Mutational analysis of a minibinder against a bacterial glycosyl transferase domain protein

The target was a bacterial glycosyl transferase family 1 domain-containing protein.

Target sequence: MLVMPYKETQESSSAAVRYAISTNKPVVCTPISIFNDVCDIVHFSKDTSVQSIAQKIDELLENPKLLTAKDSTQREWIEVHDYREVSKRLQNIILNTQS

Starting sequence of the 79-residue minibinder: PRIVRIKRKNFKKKIQKGMPDFSPVEIELLIDEMVRKGVVLKGNGYHIRVRQVPDPGGDDEDNATLIFRIEPSPEALNN

The predicted pose of the binder on its target:
Amino acid sequence: MLVMPYKETQESSSAAVRYAISTNKPVVCTPISIFNDVCDIVHFSKDTSVQSIAQKIDELLENPKLLTAKDSTQREWIEVHDYREVSKRLQNIILNTQS
Amino acid sequence: PRIVRIKRKNFKKKIQKGMPDFSPVEIELLIDEMVRKGVVLKGNGYHIRVRQVPDPGGDDEDNATLIFRIEPSPEALNN
Repeated sequence: MLVMPYKETQESSSAAVRYAISTNKPVVCTPISIFNDVCDIVHFSKDTSVQSIAQKIDELLENPKLLTAKDSTQREWIEVHDYREVSKRLQNIILNTQS
Repeated sequence: PRIVRIKRKNFKKKIQKGMPDFSPVEIELLIDEMVRKGVVLKGNGYHIRVRQVPDPGGDDEDNATLIFRIEPSPEALNN
């Protein structure tokens, strides 16, 4: 389990969370707006407080079905973002770009 | 070899249209990785090199120019 306790004002969060998703381990993060596009993949704490993060961690550790509930969407995300497959799609876009 | 020049901001729009399953943040990370490697990995019989040329007067990456150099794959010449 990886924990990403970012606050709205932290600048480094976007790449770090996506790297964590790529490890194929459950990810817990704070519910800040930059993570809205990964909401089907990560587990969100209630807010950015230490207490809410600890509560989400405890909830997941006590409930194995909840902990693994996002595993299939995470595997799909990892597969879609595989650089080899993505590079094929990029080549098609580049080849179809004017001059 | 064919050369394609496109502003980074316009290339992002093309990716958004052609890969709607990718978020704006993911598109930024993808372009950064492509530029870091200097090559878009081969597929469909092409080897594509890439570099980013900064806008001369600015720090805004969106005004940078992406330059793609498109060459046939060596494997495409073996038939």

All structures and binding outcomes described here were predicted by computation, and none was measured.

The first variant, I3V/E26Q/K37D, reduced predicted binding relative to the starting design, which remained the baseline. In the binder's second helix, E26 had hydrogen-bonded to target W77 and H81 and K37 had rested against target Y83, while I3 in the first strand only grazed target S99. The variant could not be placed reliably on the target, so the responsible mutation was unclear.

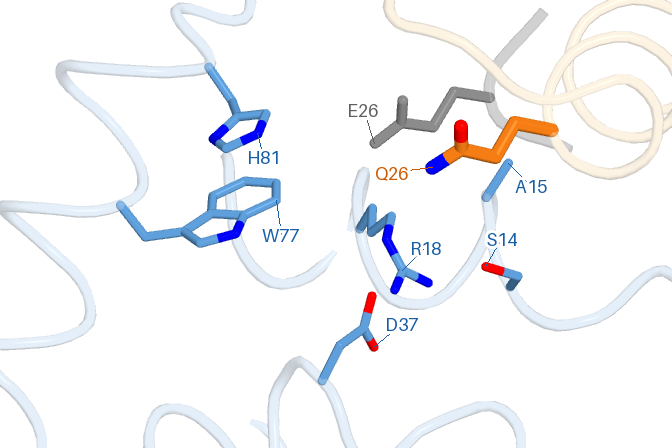
E26Q, with the old side chain in gray, the new one in orange and target residues, including R18, D37, W77 and H81, in blue. Throughout, dashed lines are the polar contacts of just the one model drawn; a bond that most other predictions lack is treated as absent in the text.

G43I was predicted to be neutral. The loop glycine had made a backbone hydrogen bond to target Q91, whereas isoleucine packed against target K88 and Q91. Binder E26 also lost its hydrogen bond to target W77 and its packing against H81, so gains and losses may have cancelled. The mutation was not retained.

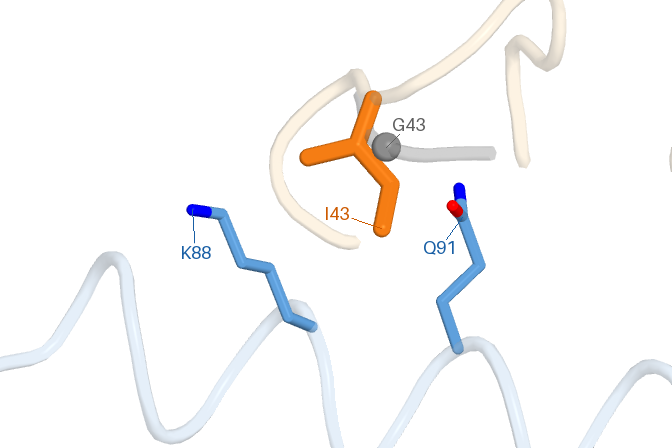
G43I with target K88 and Q91.

M19E/Y46K greatly reduced predicted binding. Binder M19 had reached from a loop to target R89 and I93, and Y46, in the second strand, had covered target L95. No dependable complex was obtained, but placing charges at two largely nonpolar contacts was a plausible cause.

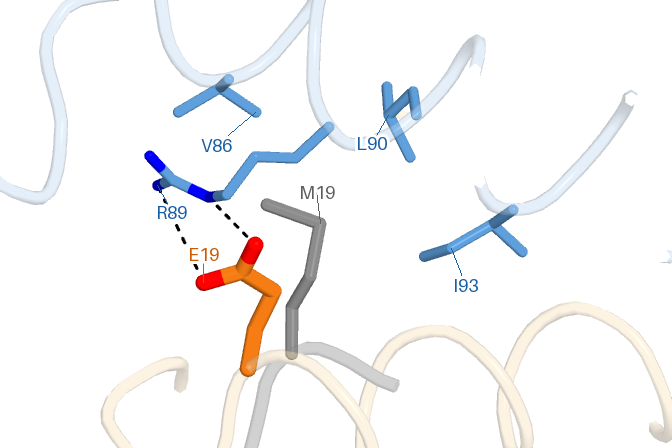
M19E with target V86, R89, L90 and I93.

Predicted binding was also reduced by M19S/K42R/N44D. Of these loop residues, K42 had only brushed target Q91, while N44 had hydrogen-bonded to target N92. Serine was probably too short to replace methionine against target R89 and I93, although an uncertain binding mode and the accompanying mutations left this unconfirmed.

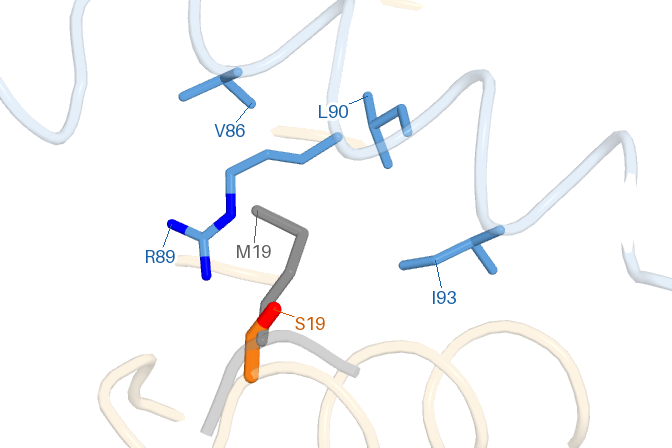
M19S, overlaid on the baseline pose, with target V86, R89, L90 and I93.

V4L/N44Q left predicted binding unchanged and was not carried forward. Leucine in the first strand lay against target T97 as valine had. Q44 gave up the hydrogen bond to target N92 and kept only marginal contact with Q91, suggesting that this bond was dispensable here.

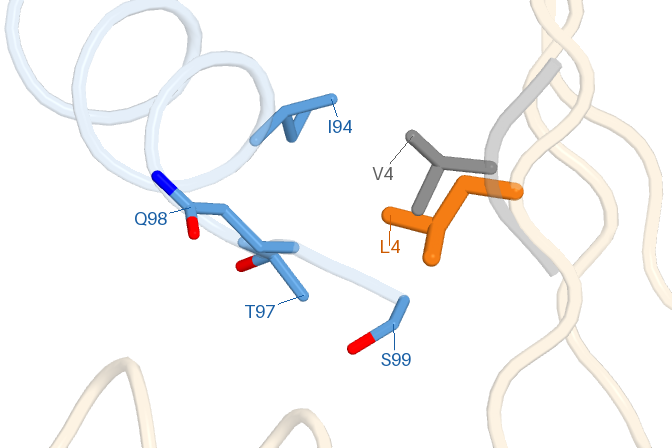
V4L with target I94, T97, Q98 and S99.

F68I, in the third strand, was predicted to be neutral, and the baseline stayed the same. Phenylalanine had packed against target I94, which the smaller isoleucine scarcely reached. A new contact between binder M19 and target L90 may have compensated.

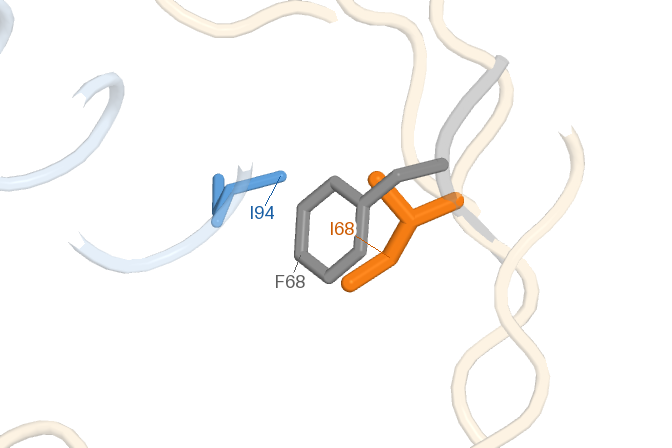
F68I with target I94.

F22L/L41I/K42W was predicted to be deleterious. In the binder's loops, F22 had lain against target H81 and V86 and L41 against target Y83, while K42 had made little contact. Loss of the ring at 22, branching at 41 or bulk at 42 could each have contributed, and no reliable pose was available to distinguish them.

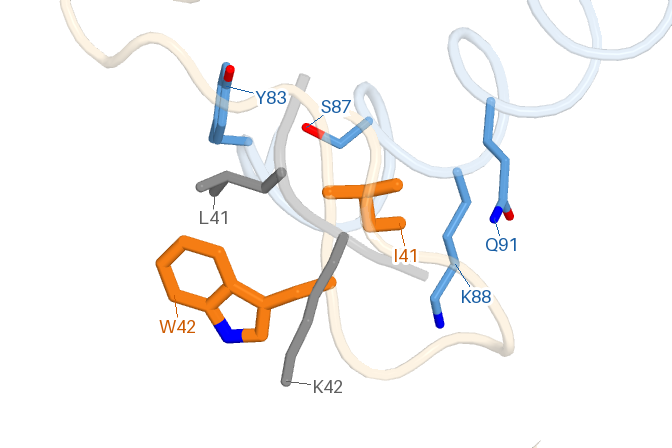
L41I and K42W with target Y83, S87, K88 and Q91.

With R5N/I48L, predicted binding was unchanged. Leucine in the second strand preserved the packing of I48 against target Q91 and I94, as might be expected of a similarly sized aliphatic residue. Position 5 went from no persistent contact to a glancing one with target S99. Neither mutation was kept.

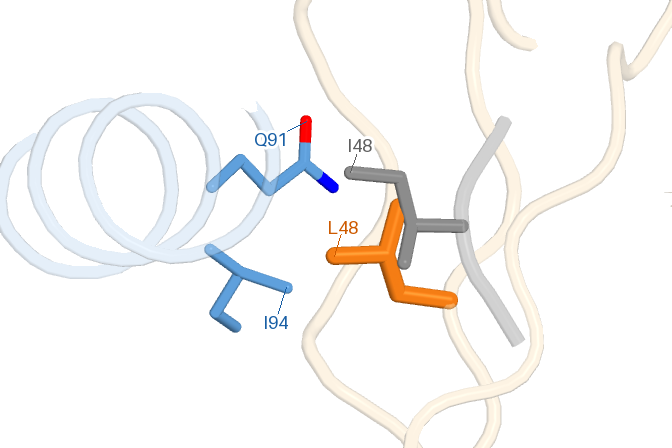
I48L with target Q91 and I94.

F22T/Y46F reduced predicted binding. The variant's contacts could not be established. Phenylalanine at 46 conserved the ring of a residue that had covered target L95, whereas threonine at 22 removed the aromatic surface facing target H81 and V86, making F22T the likelier cause on chemical grounds.

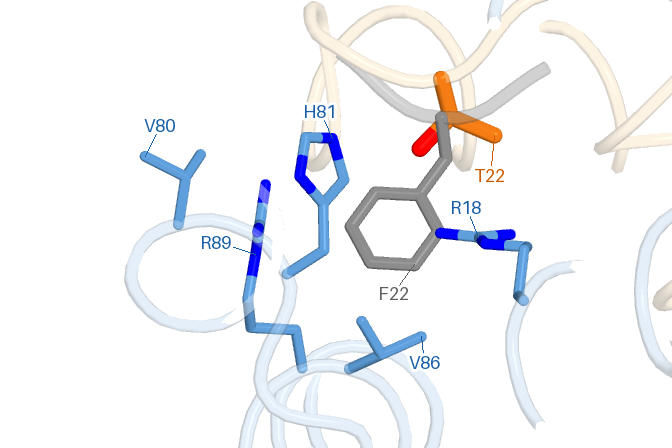
F22T with target residues including V80, H81 and V86.

R2K/D21N/F68M was predicted to be neutral and was not adopted. K2 lost the hydrogen bonds that arginine had made to the backbone of target L95 and T97, and N21 lost the salt bridge to target R89. M68 maintained contact with target I94, while binder M19 and M34 both gained contact with target L90. The polar interactions were apparently either minor or offset by this packing.

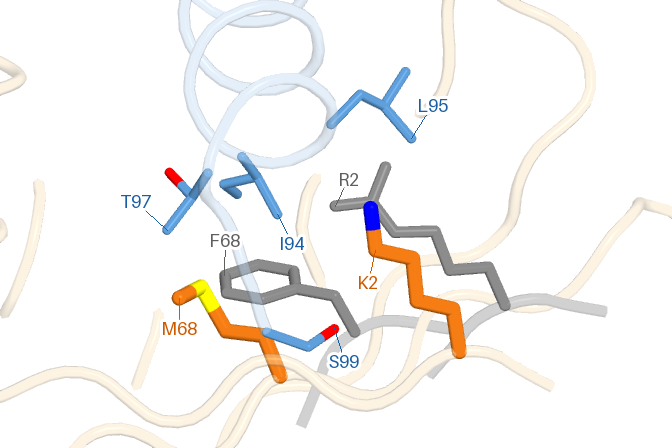
R2K and F68M with target I94, L95, T97 and S99.

Predicted binding was reduced for I3L/E26H/I48F, which yielded no trustworthy pose. Histidine may have disrupted the hydrogen bonds from position 26 to target W77 and H81, or phenylalanine may have been too bulky for the site of I48 against target Q91 and I94. Binder I3 had been peripheral.

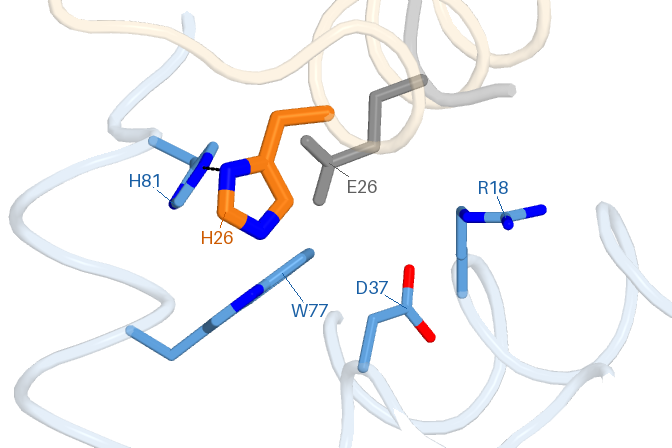
E26H with target R18, D37, W77 and H81.

D21W improved predicted binding and became the new baseline. In place of the salt bridge to target R89, the loop tryptophan packed against R89 and V80 and hydrogen-bonded to the V80 backbone. Target I93 lost contact with binder M19 but gained it with F11 and K14. An indole can both cover an arginine side chain and donate a hydrogen bond, which may have been worth more than the original ion pair.

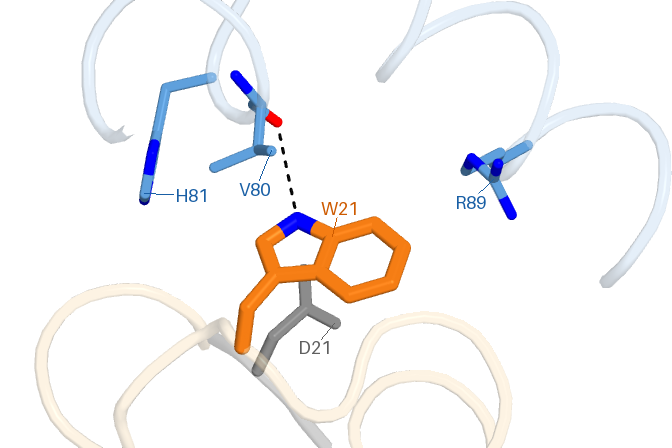
D21W with target V80, H81 and R89.

Added to this baseline, E26D/L41E greatly improved predicted binding and was carried forward. By this stage E26 formed a salt bridge with target R18. Aspartate kept that bridge and the hydrogen bond to target H81 and remained near the like-charged target D37, but lost the bond to W77 and the packing against R18 and H81. E41 exchanged packing against target Y83 and S87 for a backbone hydrogen bond to Q91.

These local changes did not readily explain so large a gain. However, binder V25 and L29 gained contact with target R18, and V40 with target Q91, so the shorter acid may have let the second helix settle more closely. The contributions of the two mutations were not separated.

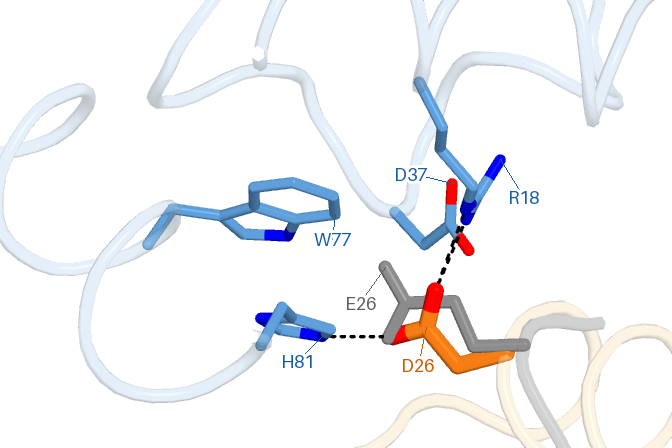
E26D with target R18, D37, W77 and H81.

L29Y was predicted to be strongly deleterious. Leucine in the second helix had fitted against target S14, A15 and R18, and tyrosine retained only the latter two. Target L90 also lost binder F11 while gaining M19 and M34. The site probably suited a compact aliphatic residue better than a long, hydroxyl-bearing ring, though the contact changes were modest for such a large effect.

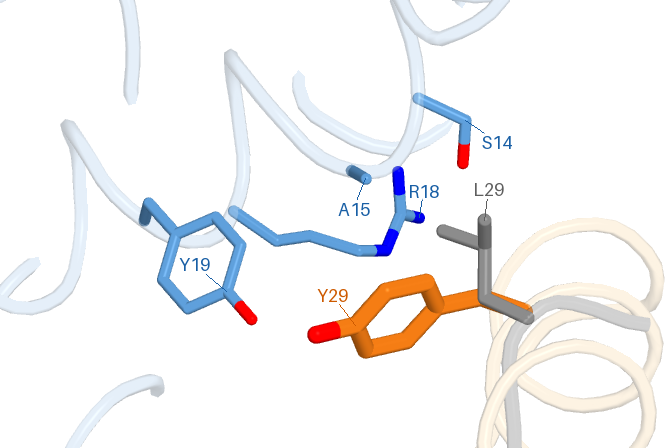
L29Y with target S14, A15, R18 and Y19.

W21A/V25I/K42F was predicted to be beneficial, and all three mutations entered the baseline. Alanine surrendered the tryptophan's interactions and hardly reached target V80. I25 stayed against target R18 and contacted the nonpolar I34 instead of D37, while F42 packed against target Y83 and R84, where lysine had merely skimmed S87 and Q91. Binder M19 regained target L90, and V40 lost target I94. The new packing at 25, 42 or both presumably outweighed the losses.

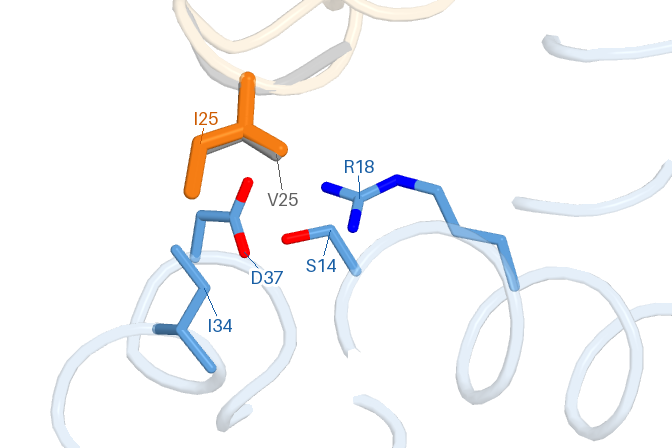
V25I with target S14, R18, I34 and D37.

G45N/Y46W left predicted binding unchanged and was set aside. Loop position 45 made no lasting target contact with either residue. Tryptophan preserved both the backbone hydrogen bond to target Q91 and the packing against L95, suggesting that either aromatic residue served. Binder I3 lost a backbone hydrogen bond to target S99 without evident cost.

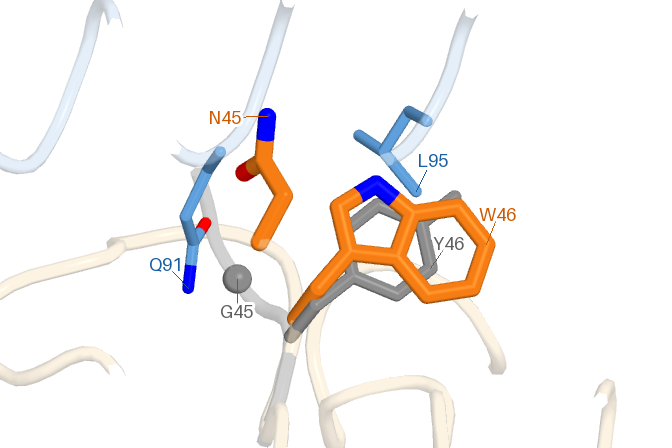
Y46W and G45N with target Q91 and L95.

Predicted binding was greatly reduced by D26E/N44M/G58S. Glutamate recovered the hydrogen bond to target W77 and the packing against R18 and H81, yet binder I25, M19 and F11 lost contact with target R18, V86 and L90, respectively. M44 replaced a hydrogen bond to target N92 with packing, and position 58 had no steady contact before or after. The result was consistent with the longer acid displacing neighboring contacts, although the other mutations could have contributed.

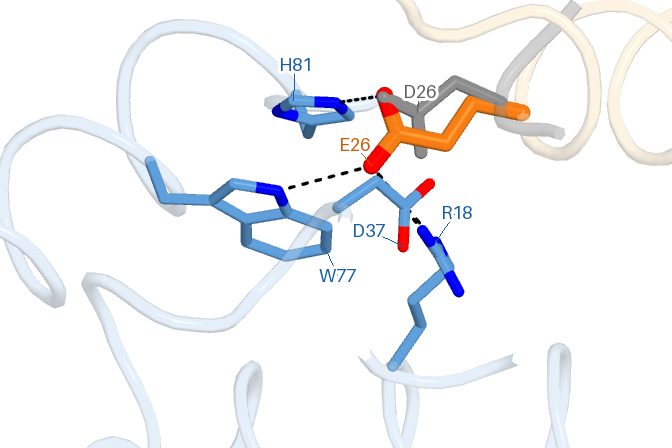
D26E with target R18, D37, W77 and H81.

I25A reduced predicted binding. Isoleucine had packed against target R18 and I34, whereas alanine made only faint contact with S14, R18 and D37. This single mutation supported a role for hydrophobic bulk at position 25, without showing that isoleucine was superior to valine.

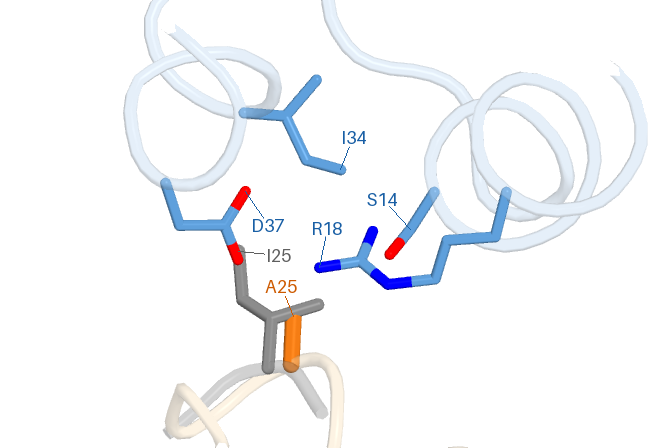
I25A with target S14, R18, I34 and D37.

The best design overall carried D21A/V25I/E26D/L41E/K42F relative to the start. Its predicted binding was greatly improved, and its interface was modelled with confidence.

Final sequence: PRIVRIKRKNFKKKIQKGMPAFSPIDIELLIDEMVRKGVVEFGNGYHIRVRQVPDPGGDDEDNATLIFRIEPSPEALNN

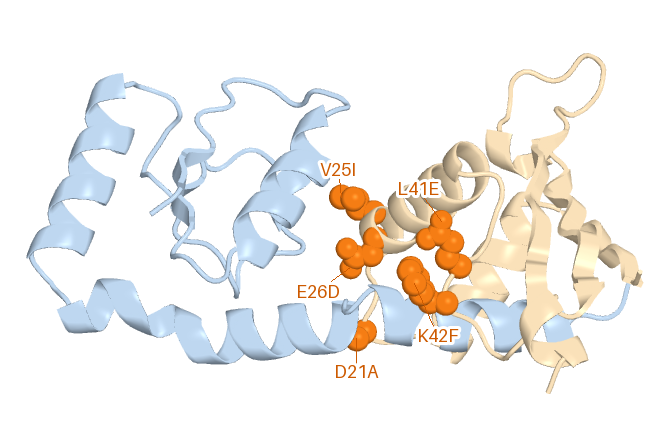
The final complex, with the target in pale blue, the binder in pale orange and side chains that differ from the start as orange spheres.

Overall, the predictions favored hydrophobic coverage of the target's helical surface at V86, L90, I93, I94 and L95, supplied by binder F11, I15, M19, F22, L30, M34, V40, Y46, I48, F68 and I70 and accompanied by backbone hydrogen bonds to target Q91. Around target R18, they favored a short acid at binder position 26, flanked by isoleucine at 25 and leucine at 29. Phenylalanine at 42, facing target Y83 and R84, and glutamate at 41 each belonged to a beneficial combination. Tryptophan at 21 helped on its own but was later dispensable, and similar hydrophobic residues were tolerated at 4, 46, 48 and 68.

The predictions most directly disfavored tyrosine at 29 and alanine at 25. On the weaker evidence of combined mutations, they also disfavored polar or charged residues at 19, loss of the aromatic ring at 22 or 46, phenylalanine at 48, and glutamate, glutamine or histidine at 26.